# Mutations in a minibinder against BceR

The target is the response regulatory domain of the sensory transduction protein BceR from Bacillus subtilis.

Target sequence: KLLLIEDDESLFHEIKDRLTGWSYDVYGIQDFSQVLQEFAAVNPDCVIIDVQLPKFDGFHWCRLIRSRSNVPILFLSSRDHPADMVMSMQLGADDFIQKPFHFDVLIAKIQAMF

Starting binder sequence: MSPEERAERERRQARRFRMFERVAPILADPAIADSLSDAQADSIVELLGRYRLQFDGEYRAAIKEAYETFKRLVAEAKARR

The predicted pose of the binder on its target:
């Protein structure tokens, strides 16, 4: 199971469709104020988090998820800023990928988590 | 710690270290240190300091080297301003 935390509906469905083609079971977030609760309900094998989210950013949710789980976490980032990269590393993320990205790269990074 | 627990710890450290290896060249570039505000640079120094302590052995030593190099580059950049 993959949990994709992405508020852009177009991008979410594009990623989900591509990953489903690789036989991944992809879940999303219905309420971005309840991400931690939905994480617990899904109990995913890998989490993919967009840094830019409504209410609280992806770093906020990564910190909370990591405090409860060692599940692999992959960030999606539209910012190429050293502080964001170091922050994601310090919070315990396993990798990041810059937007825009090729889906082949995303697939390879997800496969490396297992 | 059991052998299984030790092996899992090593796999996690190796996975996280591969991420660091992608970031390390950016931190070693003096142009990046020059482009950062003082607040950004100080934040990165602090985070790297804590980050290295999450690793053992050769991983910690490699991250410490990058940390010390970045601190030097930041200090040099500040001296030029």
């Amino acid at each position: 199971k993959l949990l994709l935390i992405e508020d852009d509906e177009s991008l979410f469905h594009e990623i989900k469709d591509r990953l489903t083609g690789w036989s991944y079971d992809v879940y999303g977030i219905q309420d971005f104020s309840q991400v931690l609760q939905e994480f617990a309900a899904v109990n995913p094998d890998c989490v993919i988090i967009d840094v830019q989210l409504p209410k609280f950013d992806g770093f906020h949710w990564c910190r909370l998820i990591r405090s409860r789980s060692n599940v692999p976490i992959l960030f999606l980032s539209s910012r190429d800023h050293p502080a964001d990269m170091v922050m994601s590393m310090q919070l315990g993320a396993d990798d990041f990928i810059q937007k825009p990205f090729h889906f082949d790269v995303l697939i390879a990074k997800i496969q490396a988590m297992f | 710690m059991s052998p299984e627990e030790r092996a899992e710890r090593e796999r996690r450290q190796a996975r996280r270290f591969r991420m660091f290896e992608r970031v390390a060249p950016i931190l070693a570039d003096p142009a990046i240190a020059d482009s950062l505000s003082d607040a950004q640079a100080d934040s990165i120094v602090e985070l790297l300091g804590r980050y290295r302590l999450q690793f053992d052995g050769e991983y910690r030593a490699a991250i410490k080297e990058a940390y010390e190099t970045f601190k030097r580059l930041v200090a040099e950049a500040k001296a030029r301003r």

All target–binder structures here are computed models, and the binding outcomes are predictions drawn from them, not measurements.

## L47A+V74L

What happens when binder L47 in helix 3 shrinks to alanine and V74 in helix 4 grows to leucine?

The pair is predicted to be neutral, so the starting design remains the running best. Neither design can be placed reliably on the target, leaving no contacts to interpret.

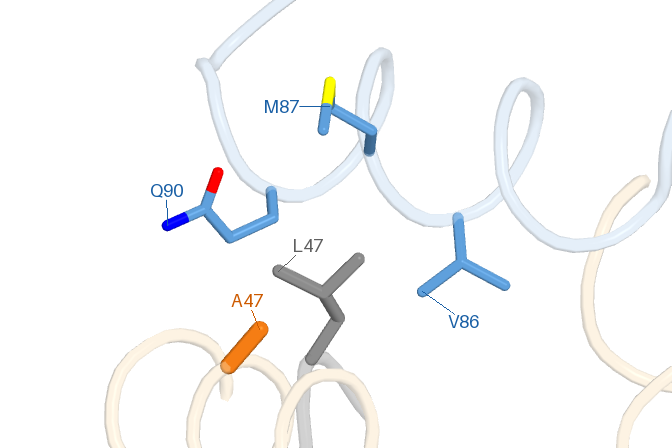
L47A near target V86, M87 and Q90, with the old side chain gray, the new one orange and target residues blue. In every panel, a dashed line is a polar contact in that particular model; the text follows the consensus of the predictions, so the two can differ.

## M19F

How does phenylalanine compare with methionine at binder position 19, in helix 1?

It is predicted to be beneficial, and this mutant becomes the running best. The binder now takes a defined position, with F19 against target S88, M89, A93, D94, D95 and F96. A rigid ring may fill this junction of helix, loop and strand better than flexible methionine.

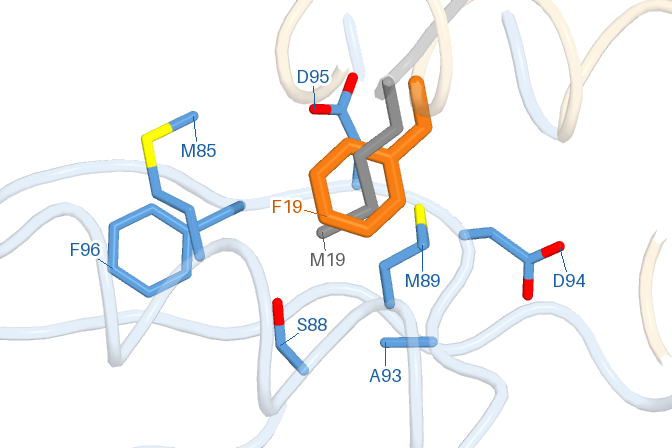
M19F among target residues including S88, M89, A93 and F96.

## V23Y

What does tyrosine do in place of binder V23, a turn farther along helix 1?

The mutation is predicted to be deleterious and is dropped. V23 nestles against target M85, V86 and M89, whereas the mutant has no dependable placement. Tyrosine is probably too bulky for this hydrophobic spot.

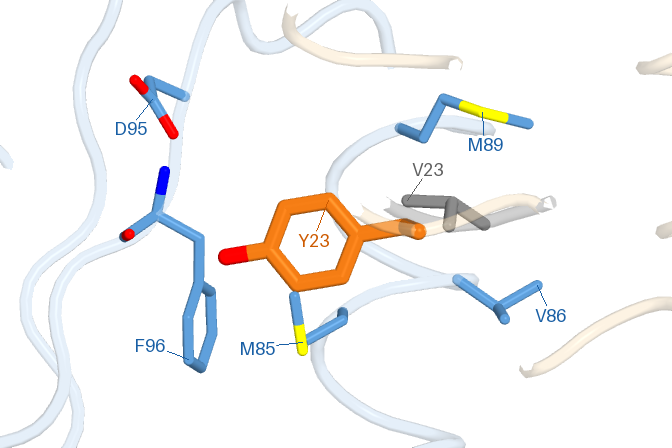
V23Y laid onto the earlier design's pose, near target M85, V86 and M89.

## F19N+L47S

What if binder F19 and L47 become asparagine and serine?

This mutant is predicted to be deleterious. In the running best, F19 lies against target M89 and its neighbors, and L47 touches target Q90; with both changed, the binding arrangement is uncertain. Trading hydrophobic surface for small polar groups is a plausible cause, though neither mutation can be singled out.

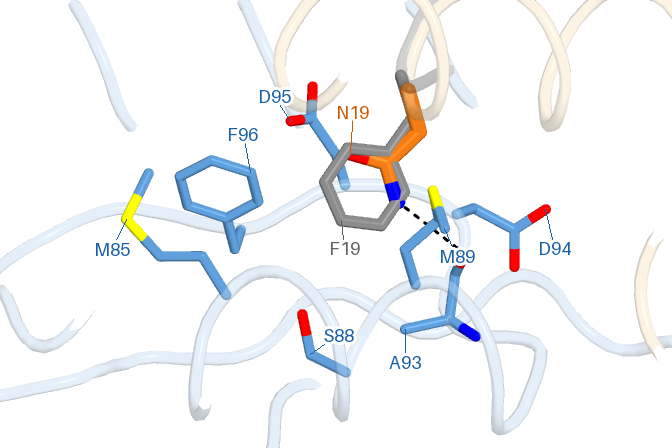
F19N with target S88, M89, A93 and F96 among the surrounding residues.

## R15L

How does the binder respond to leucine in place of R15 in helix 1?

A deleterious effect is predicted, so arginine stays. R15 forms a salt bridge with target D94, rests against P72 and M113, and hydrogen-bonds to the M113 backbone. Leucine offers neither charge nor a side-chain hydrogen bond, which may explain why the mutant finds no clear placement.

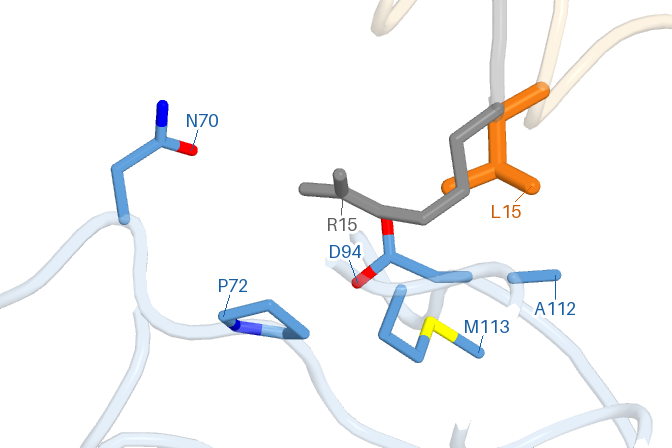
R15L beside target P72, D94 and M113.

## L27M

What comes of exchanging binder L27, in helix 1, for methionine?

The exchange is predicted to be neutral and is not kept. Both side chains touch target V86, suggesting that either hydrophobic residue serves here. Elsewhere, binder I44 shifts its packing from target V86 to Q90.

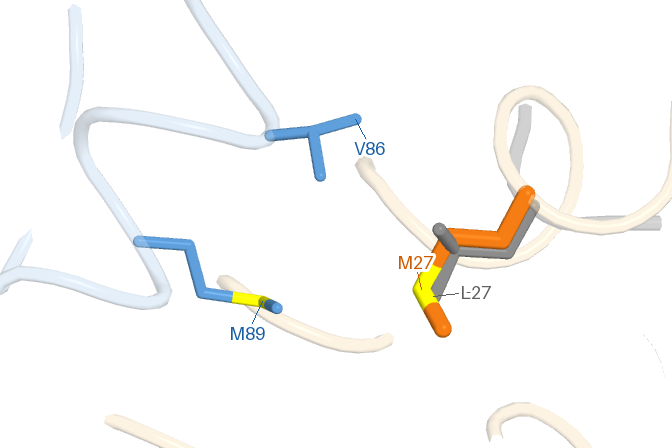
L27M next to target V86 and M89.

## R16M+F19Y

How do methionine at binder position 16 and tyrosine at 19 fare together?

They are predicted to be deleterious, and the model no longer settles on a binding mode. Methionine removes the charge of R16 from beside the positive target R66, but also gives up its salt bridge with target D94. Tyrosine adds a hydroxyl to a closely surrounded ring. Either change could be responsible.

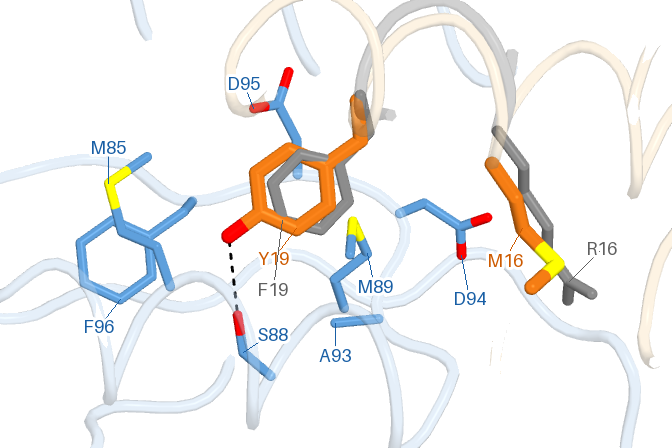
The R16M+F19Y mutant near target M89, D94, D95 and F96.

## R18Q+V23I

What follows when binder R18 becomes glutamine and V23 becomes isoleucine?

The combination is predicted to be deleterious and is set aside. R18 only grazes target A112, while V23 sits against target M85, V86 and M89. Crowding by isoleucine's extra carbon is possible, but the mutant cannot be positioned reliably and the two effects are not separated.

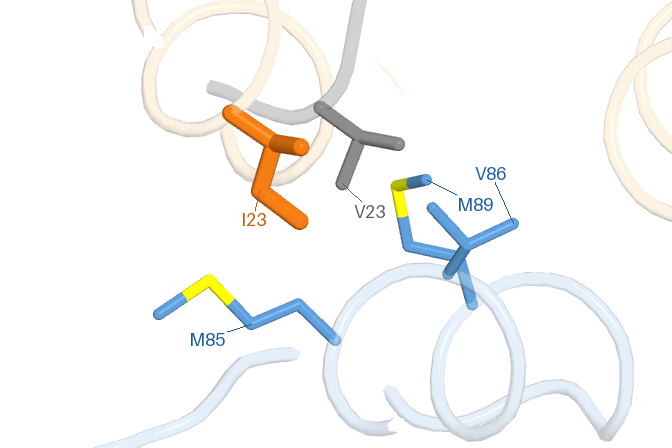
V23I facing target M85, V86 and M89.

## R15M+R22Y

What is the effect of replacing binder R15 with methionine and R22, also in helix 1, with tyrosine?

It is predicted to be strongly deleterious, with no trustworthy model of the complex. R22 pairs with target D95, touches M85 and hydrogen-bonds to the F96 backbone, although it lies near the positive K109. Since R15 pairs with target D94, the likely cost is leaving these adjacent aspartates without two arginine partners.

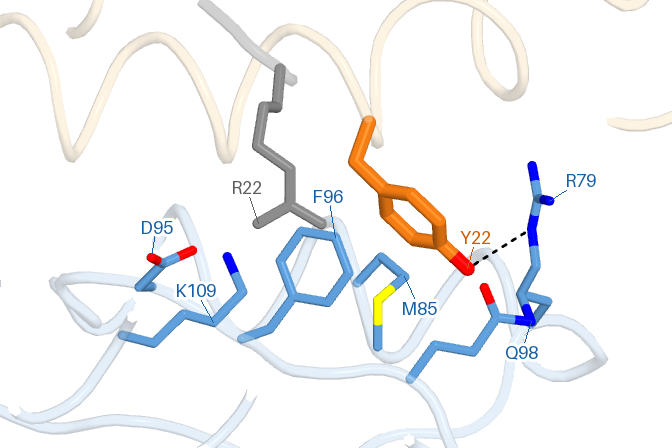
R22Y near target M85, D95, F96 and K109.

## R15I+F19N

Where does a mutant with isoleucine at binder position 15 and asparagine at 19 stand?

These mutations are predicted to be strongly deleterious, and the running best still carries only M19F. The mutant's placement is unresolved. It lacks both the charge that meets target D94 and the ring that meets M89 and F96, losses that probably compound each other.

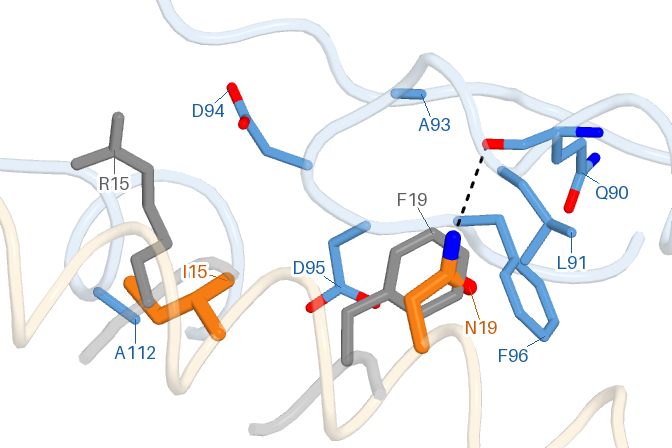
R15I+F19N with target residues including A93, D94, D95 and F96.

## R12V+I32F

What do valine at binder position 12, in helix 1, and phenylalanine at 32, in helix 2, bring?

Together they are predicted to be strongly beneficial, and both enter the running best. I32 touches only target P82, whereas F32 also covers A83 and V86, plausibly extending the hydrophobic interface.

V12 keeps the contact R12 makes with target N70. Nearby, binder R15 gains a hydrogen bond to the N70 backbone, and binder R16 now hydrogen-bonds to N70 and leans on target R66. The smaller valine may give these arginines room, but the credit belongs to the pair.

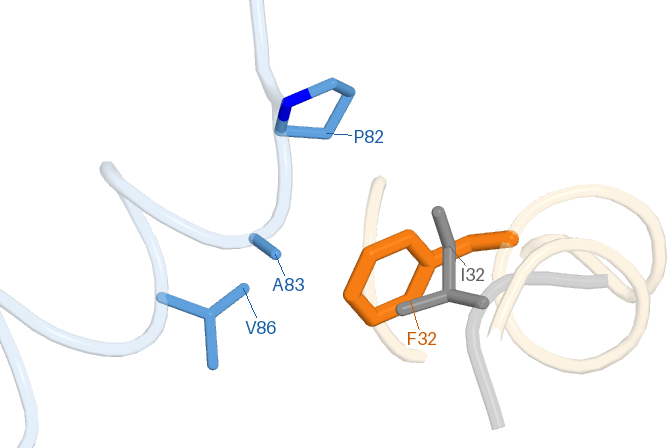
I32F beside target P82, A83 and V86.

## R22K

How does lysine compare with arginine at binder position 22?

The swap is predicted to be neutral, and R22 is retained. Lysine preserves the salt bridge with target D95 and remains near K109, but loses the M85 contact and the hydrogen bond to the F96 backbone. Binder F19 meanwhile picks up target S88. Positive charge seems to be the main requirement at position 22.

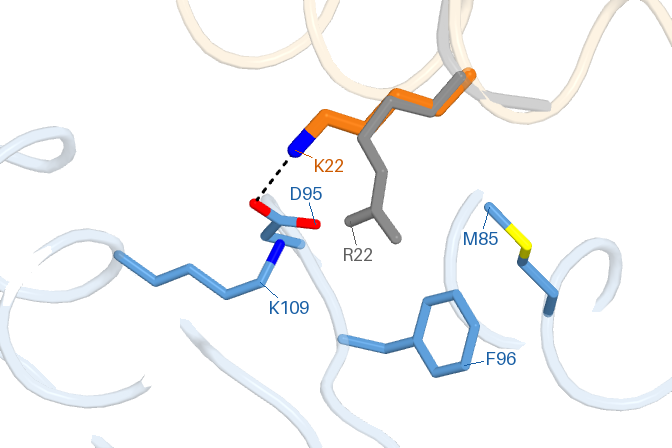
R22K with target M85, D95, F96 and K109.

## R15K+V23I

What results from lysine at binder position 15 combined with isoleucine at 23?

Though chemically conservative, the pair is predicted to be strongly deleterious and is discarded. K15 still touches target D94, but without the salt bridge, the hydrogen bond to the N70 backbone or the contacts with P72 and M113. Binder V12 also loses target N70.

I23 keeps valine's partners, which points toward lysine's shorter reach as the problem, although a cost from isoleucine cannot be excluded.

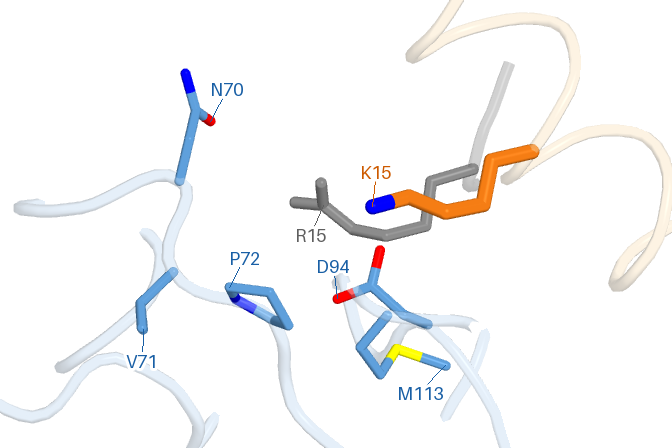
R15K near target N70, P72, D94 and M113.

## L47N+L48N

What if the neighboring binder leucines 47 and 48 in helix 3 both become asparagine?

The predicted effect is neutral, leaving the running best unchanged. Position 47 loses target M87 but keeps Q90, and position 48 only skims the target either way. Binder Y67 gains a hydrogen bond to target Q90. This edge of the interface appears to tolerate polar side chains.

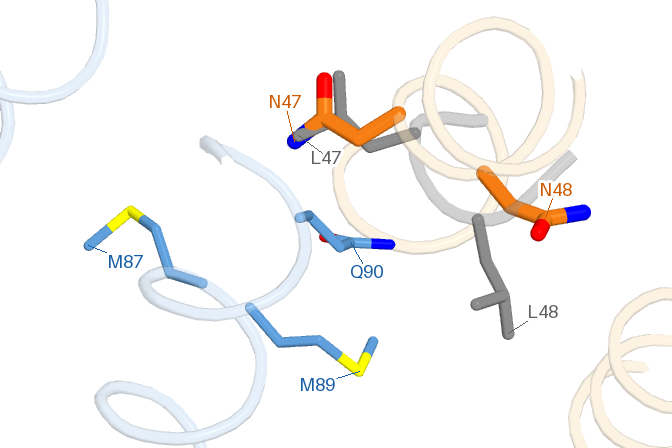
L47N+L48N alongside target M87, M89 and Q90.

## I44F+L47G

How does the binder fare when I44, in helix 3, becomes phenylalanine and L47 becomes glycine?

This mutant is predicted to be beneficial and takes over as the running best. I44 touches target V86 and hydrogen-bonds through its backbone to Q90; F44 gives up that bond but spreads across A83, V86 and M87. G47 leaves target M87 and merely brushes Q90, while binder F19 gains target S88.

Removing the leucine may clear space for the ring one turn away, though neither mutation is tested alone.

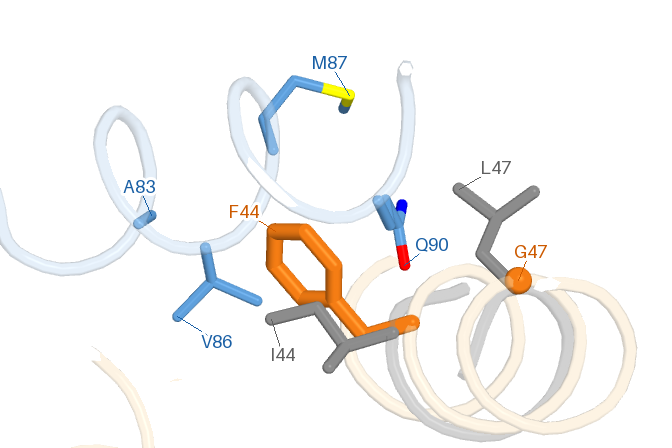
I44F+L47G against target A83, V86, M87 and Q90.

## R16W+V23Y

What happens with tryptophan at binder position 16 and tyrosine at 23?

The pair is predicted to be strongly deleterious and is not adopted. W16 touches target R66 and N70 and hydrogen-bonds to D94, but the D94 salt bridge and N70 hydrogen bond are gone. Y23 keeps only target M85, losing V86 and M89.

Binder F19 and R22 also lose target M85, and R22 loses its bond to the F96 backbone. The bulky rings may be pushing helix 1 out of position.

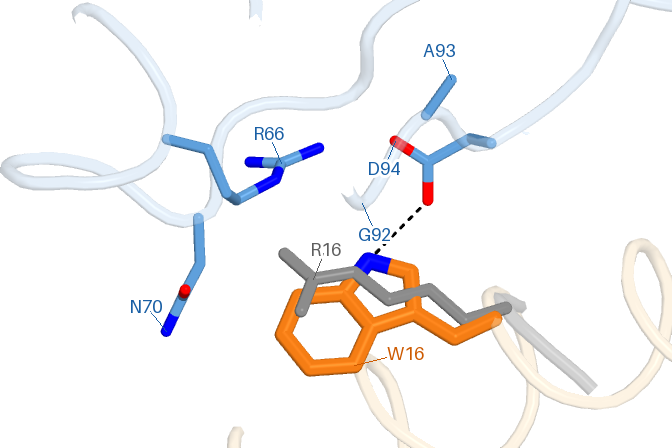
R16W near target R66, N70 and D94.

## What the predictions favor against BceR

The best design overall carries R12V+M19F+I32F+I44F+L47G, a set predicted to be strongly beneficial relative to the start, and its interface is modeled with confidence.

Final binder sequence: MSPEERAERERVQARRFRFFERVAPILADPAFADSLSDAQADSFVEGLGRYRLQFDGEYRAAIKEAYETFKRLVAEAKARR

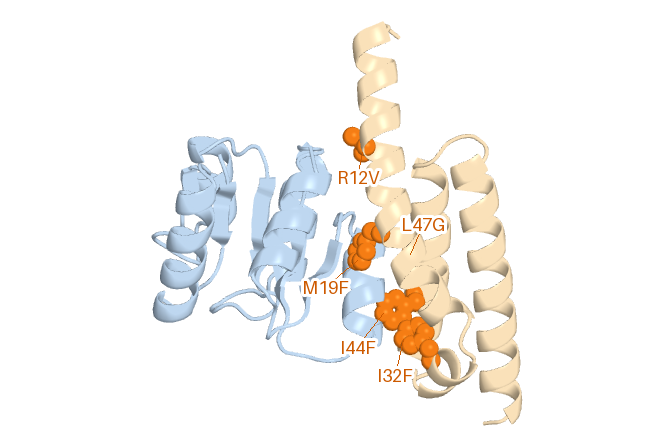
The final complex, with the target pale blue, the binder pale orange and side chains that differ from the start as orange spheres.

The predictions favor broad hydrophobic coverage of the target helix running from P82 to Q90. Phenylalanine at binder position 19 has the clearest support, since it helps as a single mutation. Phenylalanines at 32 and 44 extend the coverage around target A83 and V86, each as part of a beneficial pair, with V12 and G47 respectively. Binder F20, V23, I26, L27 and Y51 complete this surface. Position 23 appears to need a small side chain: tyrosine is disfavored even alone, and isoleucine occurs only in deleterious pairs.

They also favor positive charge facing target D94 and D95. Arginine is preferred at binder position 15, where it combines a salt bridge, packing and a backbone hydrogen bond, while either arginine or lysine suits position 22. R16 looks worth keeping, although it is only ever replaced alongside another mutation.

Binder positions 27, 47 and 48 look more forgiving. The changes to avoid, on these predictions, are removing the charges that meet the aspartates, making position 19 more polar and adding bulk at 23.